Nanobody edits at the surface of a Chlorobiaceae PqqD family protein

The target is a PqqD family protein from Chlorobiaceae, or possibly one domain of it. Its site is a largely hydrophobic stretch of strands and a connecting loop near the N-terminus, and the binder is a 125-residue nanobody. All structures and outcomes here are computed predictions, plausible but untested by experiment.

Target sequence: MSYQRSPDALHAEVNGSLILMNVESLAYFEFNDVAKRIWDLLSDGVLSEERIIAILVGEYDVEPERCQTAVATFLKQALEKGFLVKA

Starting nanobody: QVQLQESGGGLVQAGGSLRLSCAASGRTSDIFLMGWFRKAPGKEREFVAAIIIFNGDEYYADSVKGRFAFSRDNAKNTVYLQMNSLKPEDTAVYYCVAVLLTRNSSGRYVAYPYWGQGTQVTVSS

Computed backbone of the complex, before any changes:
């Protein structure tokens, strides 16, 4: 499954936190450092869940299964809040 | 605890221009975003445009891209929406919104939207 940024999502860094907001609903979420990295990876277009996991495992000293779970959780929340769309 | 004063609406012929303004007062230091929505009879309220105050990033609905543009005057809590090449389909009550972003007691950001009372824009053919 591949993902991309929603055209209705805006973003801003506020005092070290990433804030995402859907302009249609005004739904918002405050993200941690890992979520900021996933959001940045999607800046140029579409990535698969597997590719995101592979990049993060390569960048962080983290167990692959734990990384897989964290990425899956973020993607689910981001879809529900309208920050990402399936591609 | 933010008050919004909209102005600049009116009647204009198709192809004409109007400039909306929205001045914020009260607790303005926490304003994260200011923007515009519109409501036409028989339609749902729709997003028009928004600007993130501290960095200037602008967002526009596809229906207005290239025709509408934000500007801000000199260090005031006021945003302007320049509306060019107006069409009858742009007829609506335009509402200003300011979204404040504050930290709650647990240290998380919370967003609070505040709305103006609206200004009518009517575009005649």
């Amino acid at each position: 499954m591949s993902y991309q940024r929603s055209p209705d999502a805006l973003h801003a860094e506020v005092n070290g936190s990433l804030i995402l907001m859907n302009v249609e609903s005004l739904a918002y979420f405050e993200f941690n450092d890992v979520a900021k990295r996933i959001w940045d990876l999607l800046s140029d277009g579409v990535l698969s869940e597997e590719r995101i996991i592979a990049i993060l495992v390569g960048e962080y000293d983290v167990e692959p299964e734990r990384c897989q779970t964290a990425v899956a959780t973020f993607l689910k929340q981001a879809l529900e809040k309208g920050f990402l769309v399936k591609a | 605890q933010v008050q919004l004063q909209e102005s600049g609406g009116g009647l204009v012929q198709a192809g004409g221009s109007l400039r909306l303004s929205c001045a914020a007062s009260g607790r303005t230091s926490d304003i994260f975003l200011m923007g515009w929505f519109r409501k036409a009879p028989g339609k749902e309220r729709e997003f028009v445009a928004a600007i993130i105050i501290f960095n200037g990033d602008e967002y526009y609905a596809d229906s207005v891209k290239g025709r509408f543009a934000f500007s801000r005057d000199n260090a005031k809590n006021t945003v302007y929406l320049q509306m060019n090449s107006l069409k009858p389909e742009d007829t609506a009550v335009y509402y200003c919104v300011a979204v404040l972003l504050t930290r709650n007691s647990s240290g998380r950001y919370v967003a609070y939207p505040y709305w103006g009372q609206g200004t009518q824009v009517t575009v005649s053919s």

Numbering is sequential along each chain, not by an antibody scheme. The site includes target Ala9 through Val14, Ile19, Met21, Leu26, Tyr28 and Glu30 in strands, with Val23 and Glu24 in the loop. Edits are always in the nanobody. Each mutant is built on and compared with the reference, the best design so far, which is initially the starting nanobody.

1. Leu33Gly + Asp57Glu. Leu33 in CDR1 grazes target Leu10 and Met21, while Asp57 in CDR2 has no lasting contact. Predicted affinity falls sharply, and no reliable binding pose emerges. Such light contacts hardly explain this, though glycine may loosen CDR1.

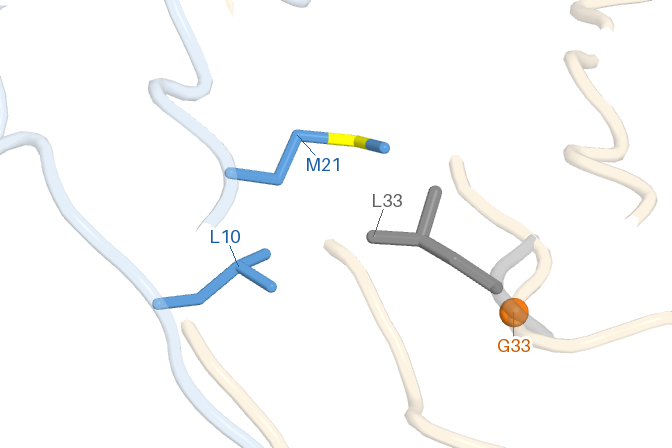
Leu33Gly near target Leu10 and Met21, with the old side chain in gray, the new in orange and target residues in blue. Dashes in these pictures mark polar contacts in a single prediction; some don't hold up in repeat predictions, and the text doesn't count them.

2. Leu101Trp + Val110Ser. In CDR3, Leu101 packs against target Val14 and Val110 brushes target Tyr28. The pair is predicted to be strongly deleterious, leaving no convincing complex. Tryptophan may be too bulky beside Val14, but serine could also contribute.

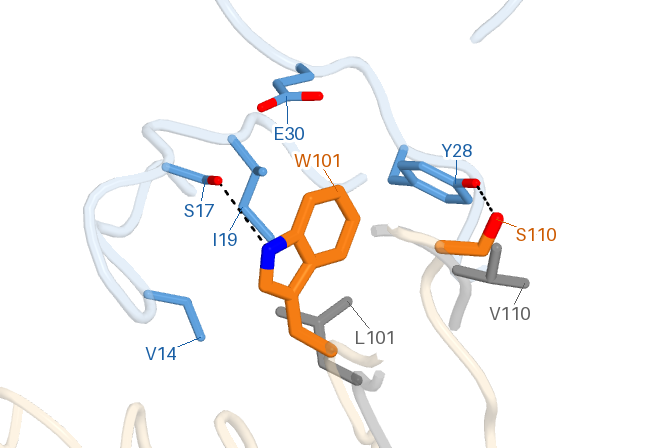
Leu101Trp + Val110Ser with target Val14, Ile19, Tyr28 and Glu30.

3. Tyr59Pro + Tyr109Pro. Tyr59 in CDR2 rests on target Leu10 and hydrogen-bonds to the His11 backbone. Tyr109 in CDR3 covers target Val14, Ile19 and Glu30, hydrogen-bonds to Asn15 and makes a backbone hydrogen bond to Glu30. Predicted affinity falls steeply, with no dependable pose. Two well-connected rings are gone, and proline lacks a backbone NH, so either edit could be responsible.

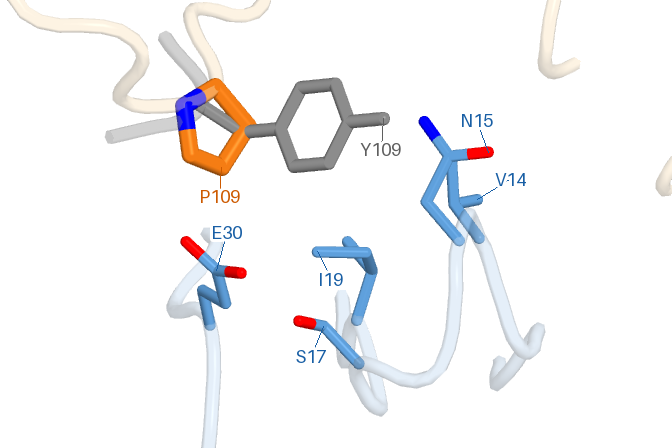
Tyr109Pro with target Val14, Asn15, Ile19 and Glu30.

4. Ala111Ser. Ala111 in CDR3 lies against target Tyr28 and makes a backbone hydrogen bond to it. The edit is predicted to be deleterious. Serine still touches Tyr28 but loses that bond. Binder Tyr109 gains a backbone bond to Tyr28, but binder Phe32 and Ile52 leave target Leu10, and Leu101 leaves target Val14. A hydroxyl probably suits this nonpolar spot poorly, shifting the interface.

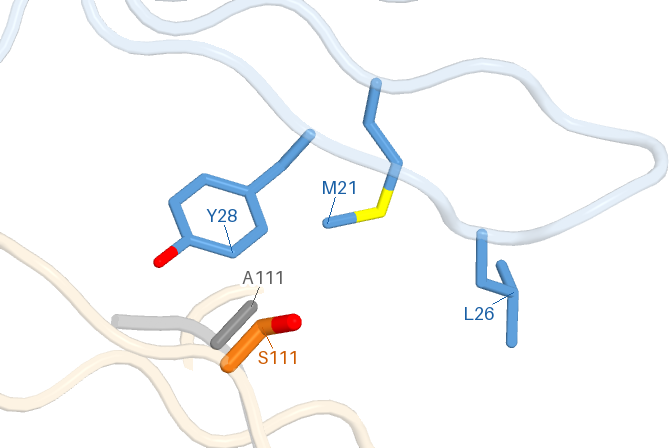
Ala111Ser with target Met21, Leu26 and Tyr28.

5. Leu101Tyr. The leucine's partner is target Val14. A large fall in affinity is predicted, and the nanobody finds no clear placement. Together with the tryptophan mutant, this single edit suggests there is too little room for a big aromatic ring.

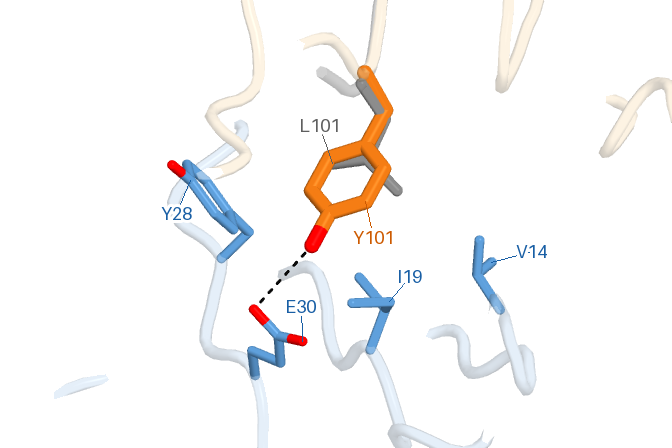
Leu101Tyr with target Val14, Ile19, Tyr28 and Glu30.

6. Tyr109Trp. The tyrosine spans target Val14, Ile19 and Glu30, with hydrogen bonds to Asn15 and Glu30. Predicted affinity falls. Tryptophan keeps the packing and the backbone bond, but touches Asn15 without bonding to it. Binder Leu101 loses target Val14, and binder Arg103 loses its salt bridge to target Glu30, so the larger ring may be displacing its neighbors.

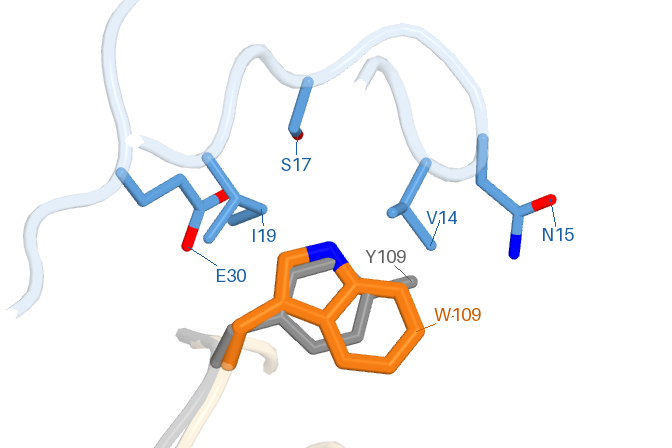
Tyr109Trp with target Val14, Asn15, Ile19 and Glu30.

7. Phe32Met + Arg103His. Phe32 in CDR1 sits on target Leu10, Ala12 and Met21, and Arg103 in CDR3 pairs with target Glu30. This combination is predicted to be deleterious. Methionine retains only Met21, histidine makes no stable contact, and binder Tyr59 loses its bond to target His11. New packing elsewhere apparently cannot compensate, though the two edits' effects cannot be separated.

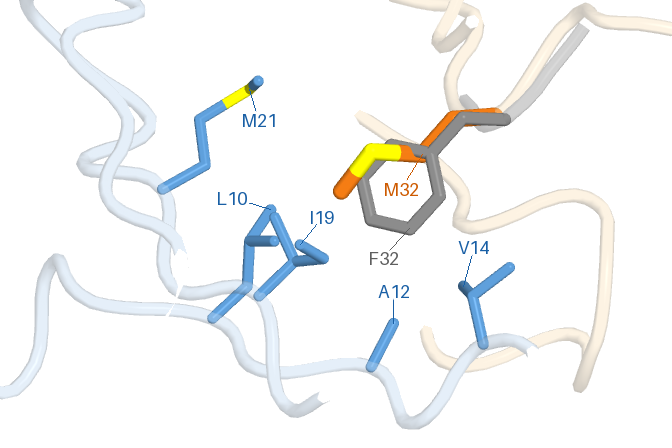
Phe32Met with target Leu10, Ala12 and Met21.

8. Val110Asn + Ala111Lys. Val110 just reaches target Tyr28, while Ala111 packs against it and bonds to it through the backbone. Predicted affinity falls heavily, and no credible pose remains. Placing a charge on this hydrophobic patch is a likely cost, although asparagine may share the blame.

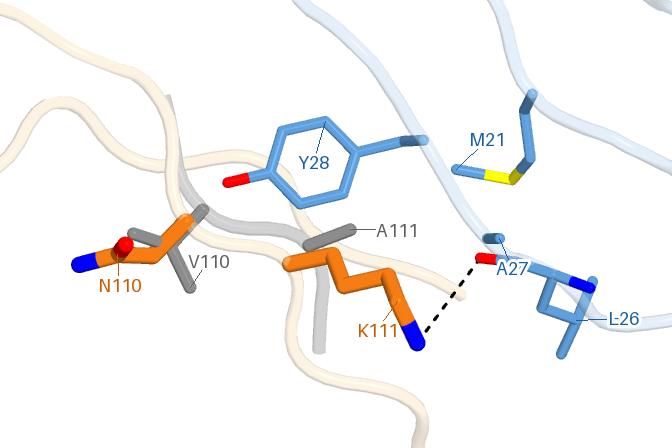
Val110Asn + Ala111Lys with target Met21, Leu26 and Tyr28.

9. Arg108Asp. Arg108 in CDR3 hydrogen-bonds to the backbone of target Glu30. The charge reversal is predicted to be deleterious. The bond disappears, and aspartate sits near the glutamate, where two negative charges probably repel.

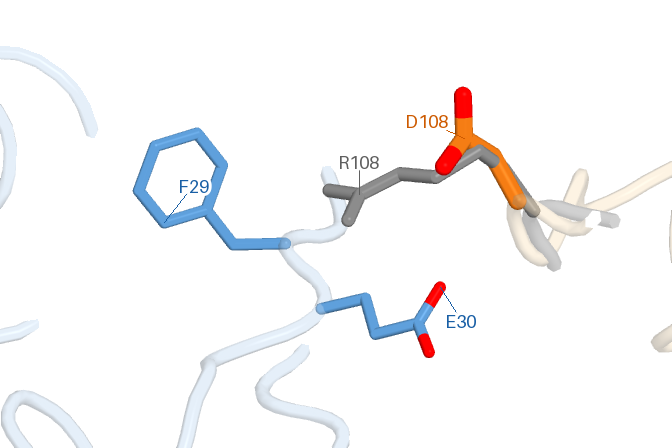
Arg108Asp with target Phe29 and Glu30.

10. Ala111Met. Alanine's packing and backbone bond both involve only target Tyr28. Predicted affinity rises, and this mutant becomes the reference. Methionine keeps both interactions and also reaches target Met21. A longer nonpolar side chain likely fills space that alanine leaves empty, enough to outweigh the loss of binder Arg103's salt bridge in this model.

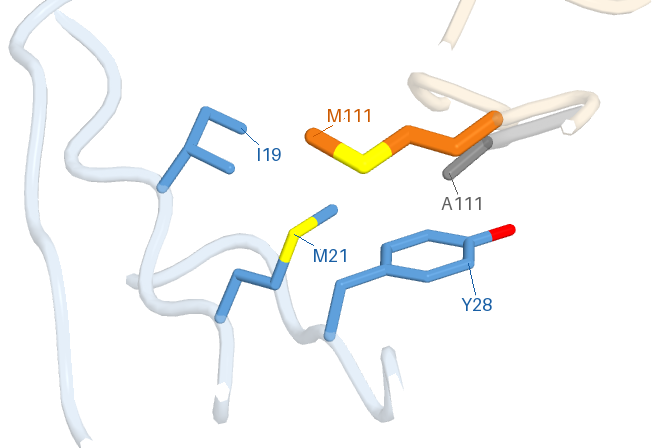
Ala111Met with target Ile19, Met21 and Tyr28.

11. Phe54Ile + Leu101Met. In the reference, Phe54 of CDR2 contacts target Ala12 and Val14, and Leu101 contacts Val14. The pair is predicted to be beneficial, and both edits carry forward. Ile54 only skims target Glu13 and Val14, Met101 holds on to Val14, and binder Ile52 gains target Ala12. A smaller residue at 54 and a more flexible one at 101 may let the loops settle closer, but neither is tested alone.

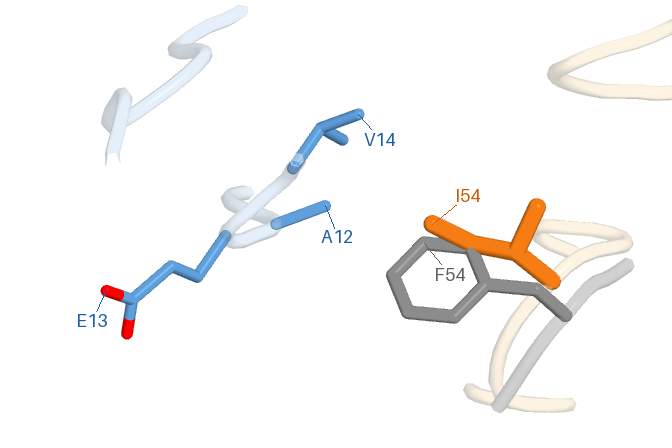
Phe54Ile with target Ala12, Glu13 and Val14.

12. Tyr59Asn + Met111Pro. Tyr59 engages target Leu10 and the His11 backbone, and Met111 covers target Met21 and Tyr28, with a backbone bond to the latter. The result is predicted to be severely deleterious, without a trustworthy pose. Asparagine is probably too short to replace tyrosine, and proline can neither donate a backbone hydrogen bond nor match methionine's reach.

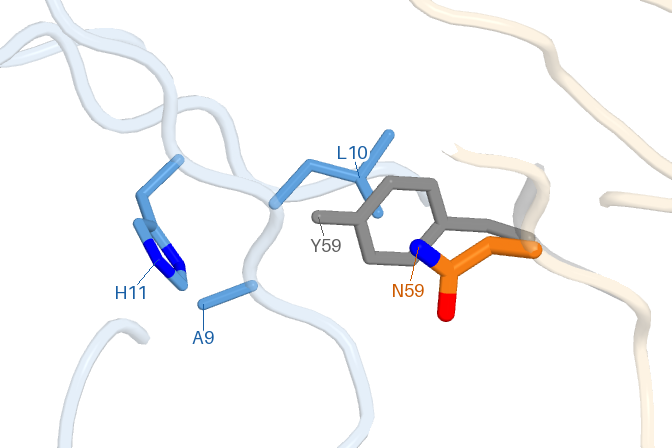
Tyr59Asn with target Ala9, Leu10 and His11.

13. Ile52Tyr + Pro113Gly. Ile52 in CDR2 nestles against target Leu10 and Ala12, while Pro113 in CDR3 lightly touches target Leu26. Predicted affinity falls a long way, and the complex has no well-defined arrangement. Tyrosine may crowd the target strand, glycine may loosen CDR3, or both.

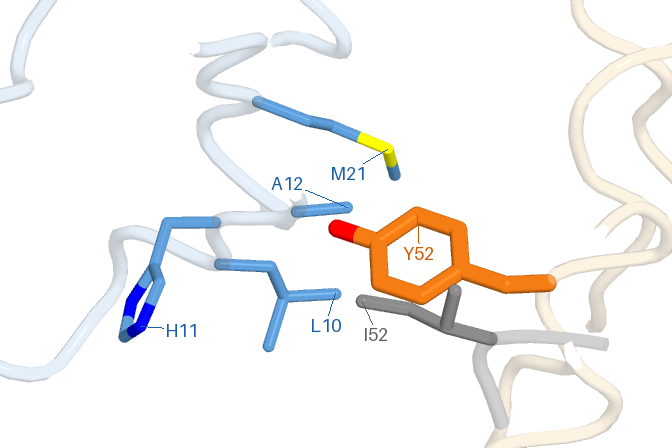
Ile52Tyr with target Leu10, His11, Ala12 and Met21.

14. Met111Ala + Pro113Asp. Met111 lies on target Met21 and Tyr28, and Pro113 grazes target Leu26. These edits are predicted to be strongly deleterious. Alanine keeps the Tyr28 interactions but gives up Met21, although binder Phe32 and Val99 now touch it. Aspartate presses against Leu26. Undoing the earlier methionine gain probably explains part of the loss, and a carboxylate against leucine may add to it.

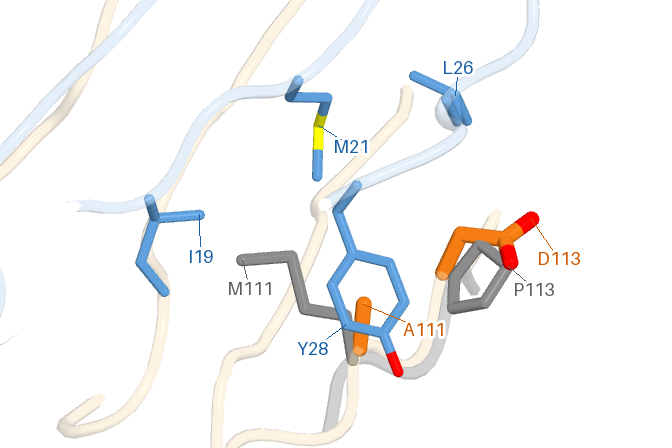
Met111Ala + Pro113Asp with target Met21, Leu26 and Tyr28.

15. Ile52Phe + Ile54Met. Ile52 contacts target Leu10 and Ala12, and Ile54 is at the fringe of target Glu13 and Val14. Predicted affinity falls markedly, with no reliable pose. Both mutants with a ring at 52 fare badly, which suggests tight space, though each carries a second edit.

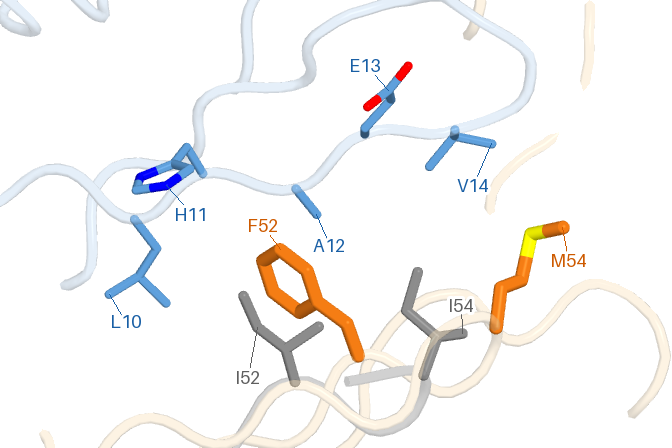
Ile52Phe + Ile54Met with target Leu10 through Val14.

16. Tyr109Val + Pro113Phe. Tyr109 packs on target Val14, Ile19 and Glu30 and bonds to Asn15 and Glu30, whereas Pro113 has only slight contact with target Leu26. The combination is predicted to be beneficial and becomes the reference. Valine gives up the hydrogen bonds and packs on Tyr28 and Glu30, while phenylalanine spreads across target Met21, Leu26 and Tyr28. Binder Phe32 also gains target Ile19, and Leu33 settles onto target Leu10. Broader hydrophobic coverage is a plausible reason, but neither edit can be credited alone.

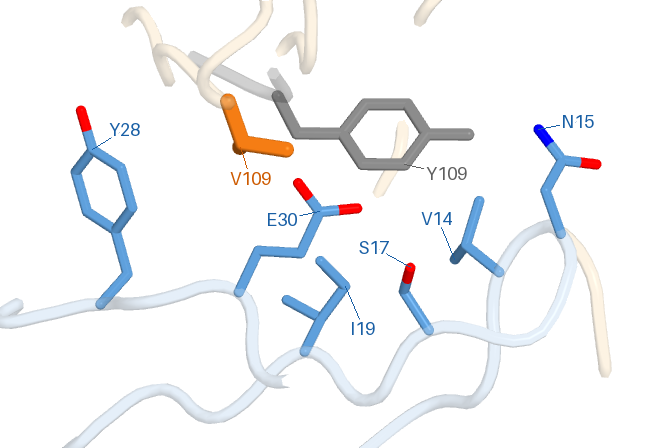
Tyr109Val with target Val14, Ile19, Tyr28 and Glu30.

17. Ser106Asn. Ser106 in CDR3 has no persistent target contact. The edit is predicted to be neutral and is not kept. Asparagine makes no steady contact either, so this position probably faces solvent.

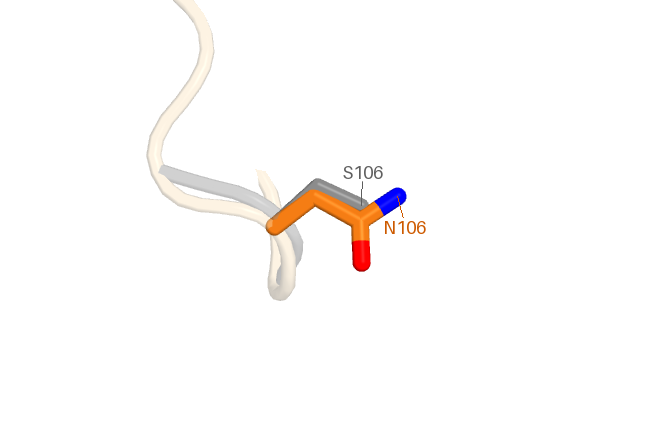
Ser106Asn, with no target residue near enough to show.

The best design overall is mutant 16, carrying Phe54Ile + Leu101Met + Tyr109Val + Ala111Met + Pro113Phe. Its predicted affinity is far above that of the starting nanobody, and its interface is modelled with confidence.

Final nanobody: QVQLQESGGGLVQAGGSLRLSCAASGRTSDIFLMGWFRKAPGKEREFVAAIIIINGDEYYADSVKGRFAFSRDNAKNTVYLQMNSLKPEDTAVYYCVAVLMTRNSSGRVVMYFYWGQGTQVTVSS

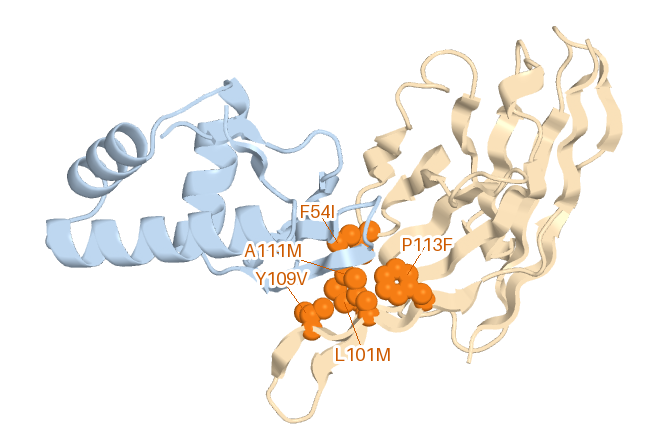
The final complex, with the target in pale blue, the binder in pale orange and side chains that differ from the start as orange spheres.

The predictions favor a binder that covers the target's Met21, Leu26 and Tyr28 patch with nonpolar side chains. The clearest evidence is for methionine at binder position 111, which adds packing while keeping the backbone bond to Tyr28. Phenylalanine at 113 extends that coverage when paired with valine at 109, and framework Phe37, Trp115 and Phe47 rest on target Leu26 and Val23.

Along target Leu10, Ala12, Val14 and Ile19, the favored binder has Phe32 and Leu33, moderately sized aliphatic side chains at 52 and 101, and Tyr59 packing on Leu10 while bonding to the His11 backbone. Near target Glu30, positive charge is preferred over negative: binder Arg108 is retained, and Arg103 forms its salt bridge again in the final model.

The things to avoid are large rings at binder position 101 and probably 52, tryptophan at 109, polar or charged side chains at 111, and an acidic residue at 108. Proline at 59, 109 or 111, glycine at 33 or 113, and aspartate at 113 also look risky, though each is seen only alongside another edit.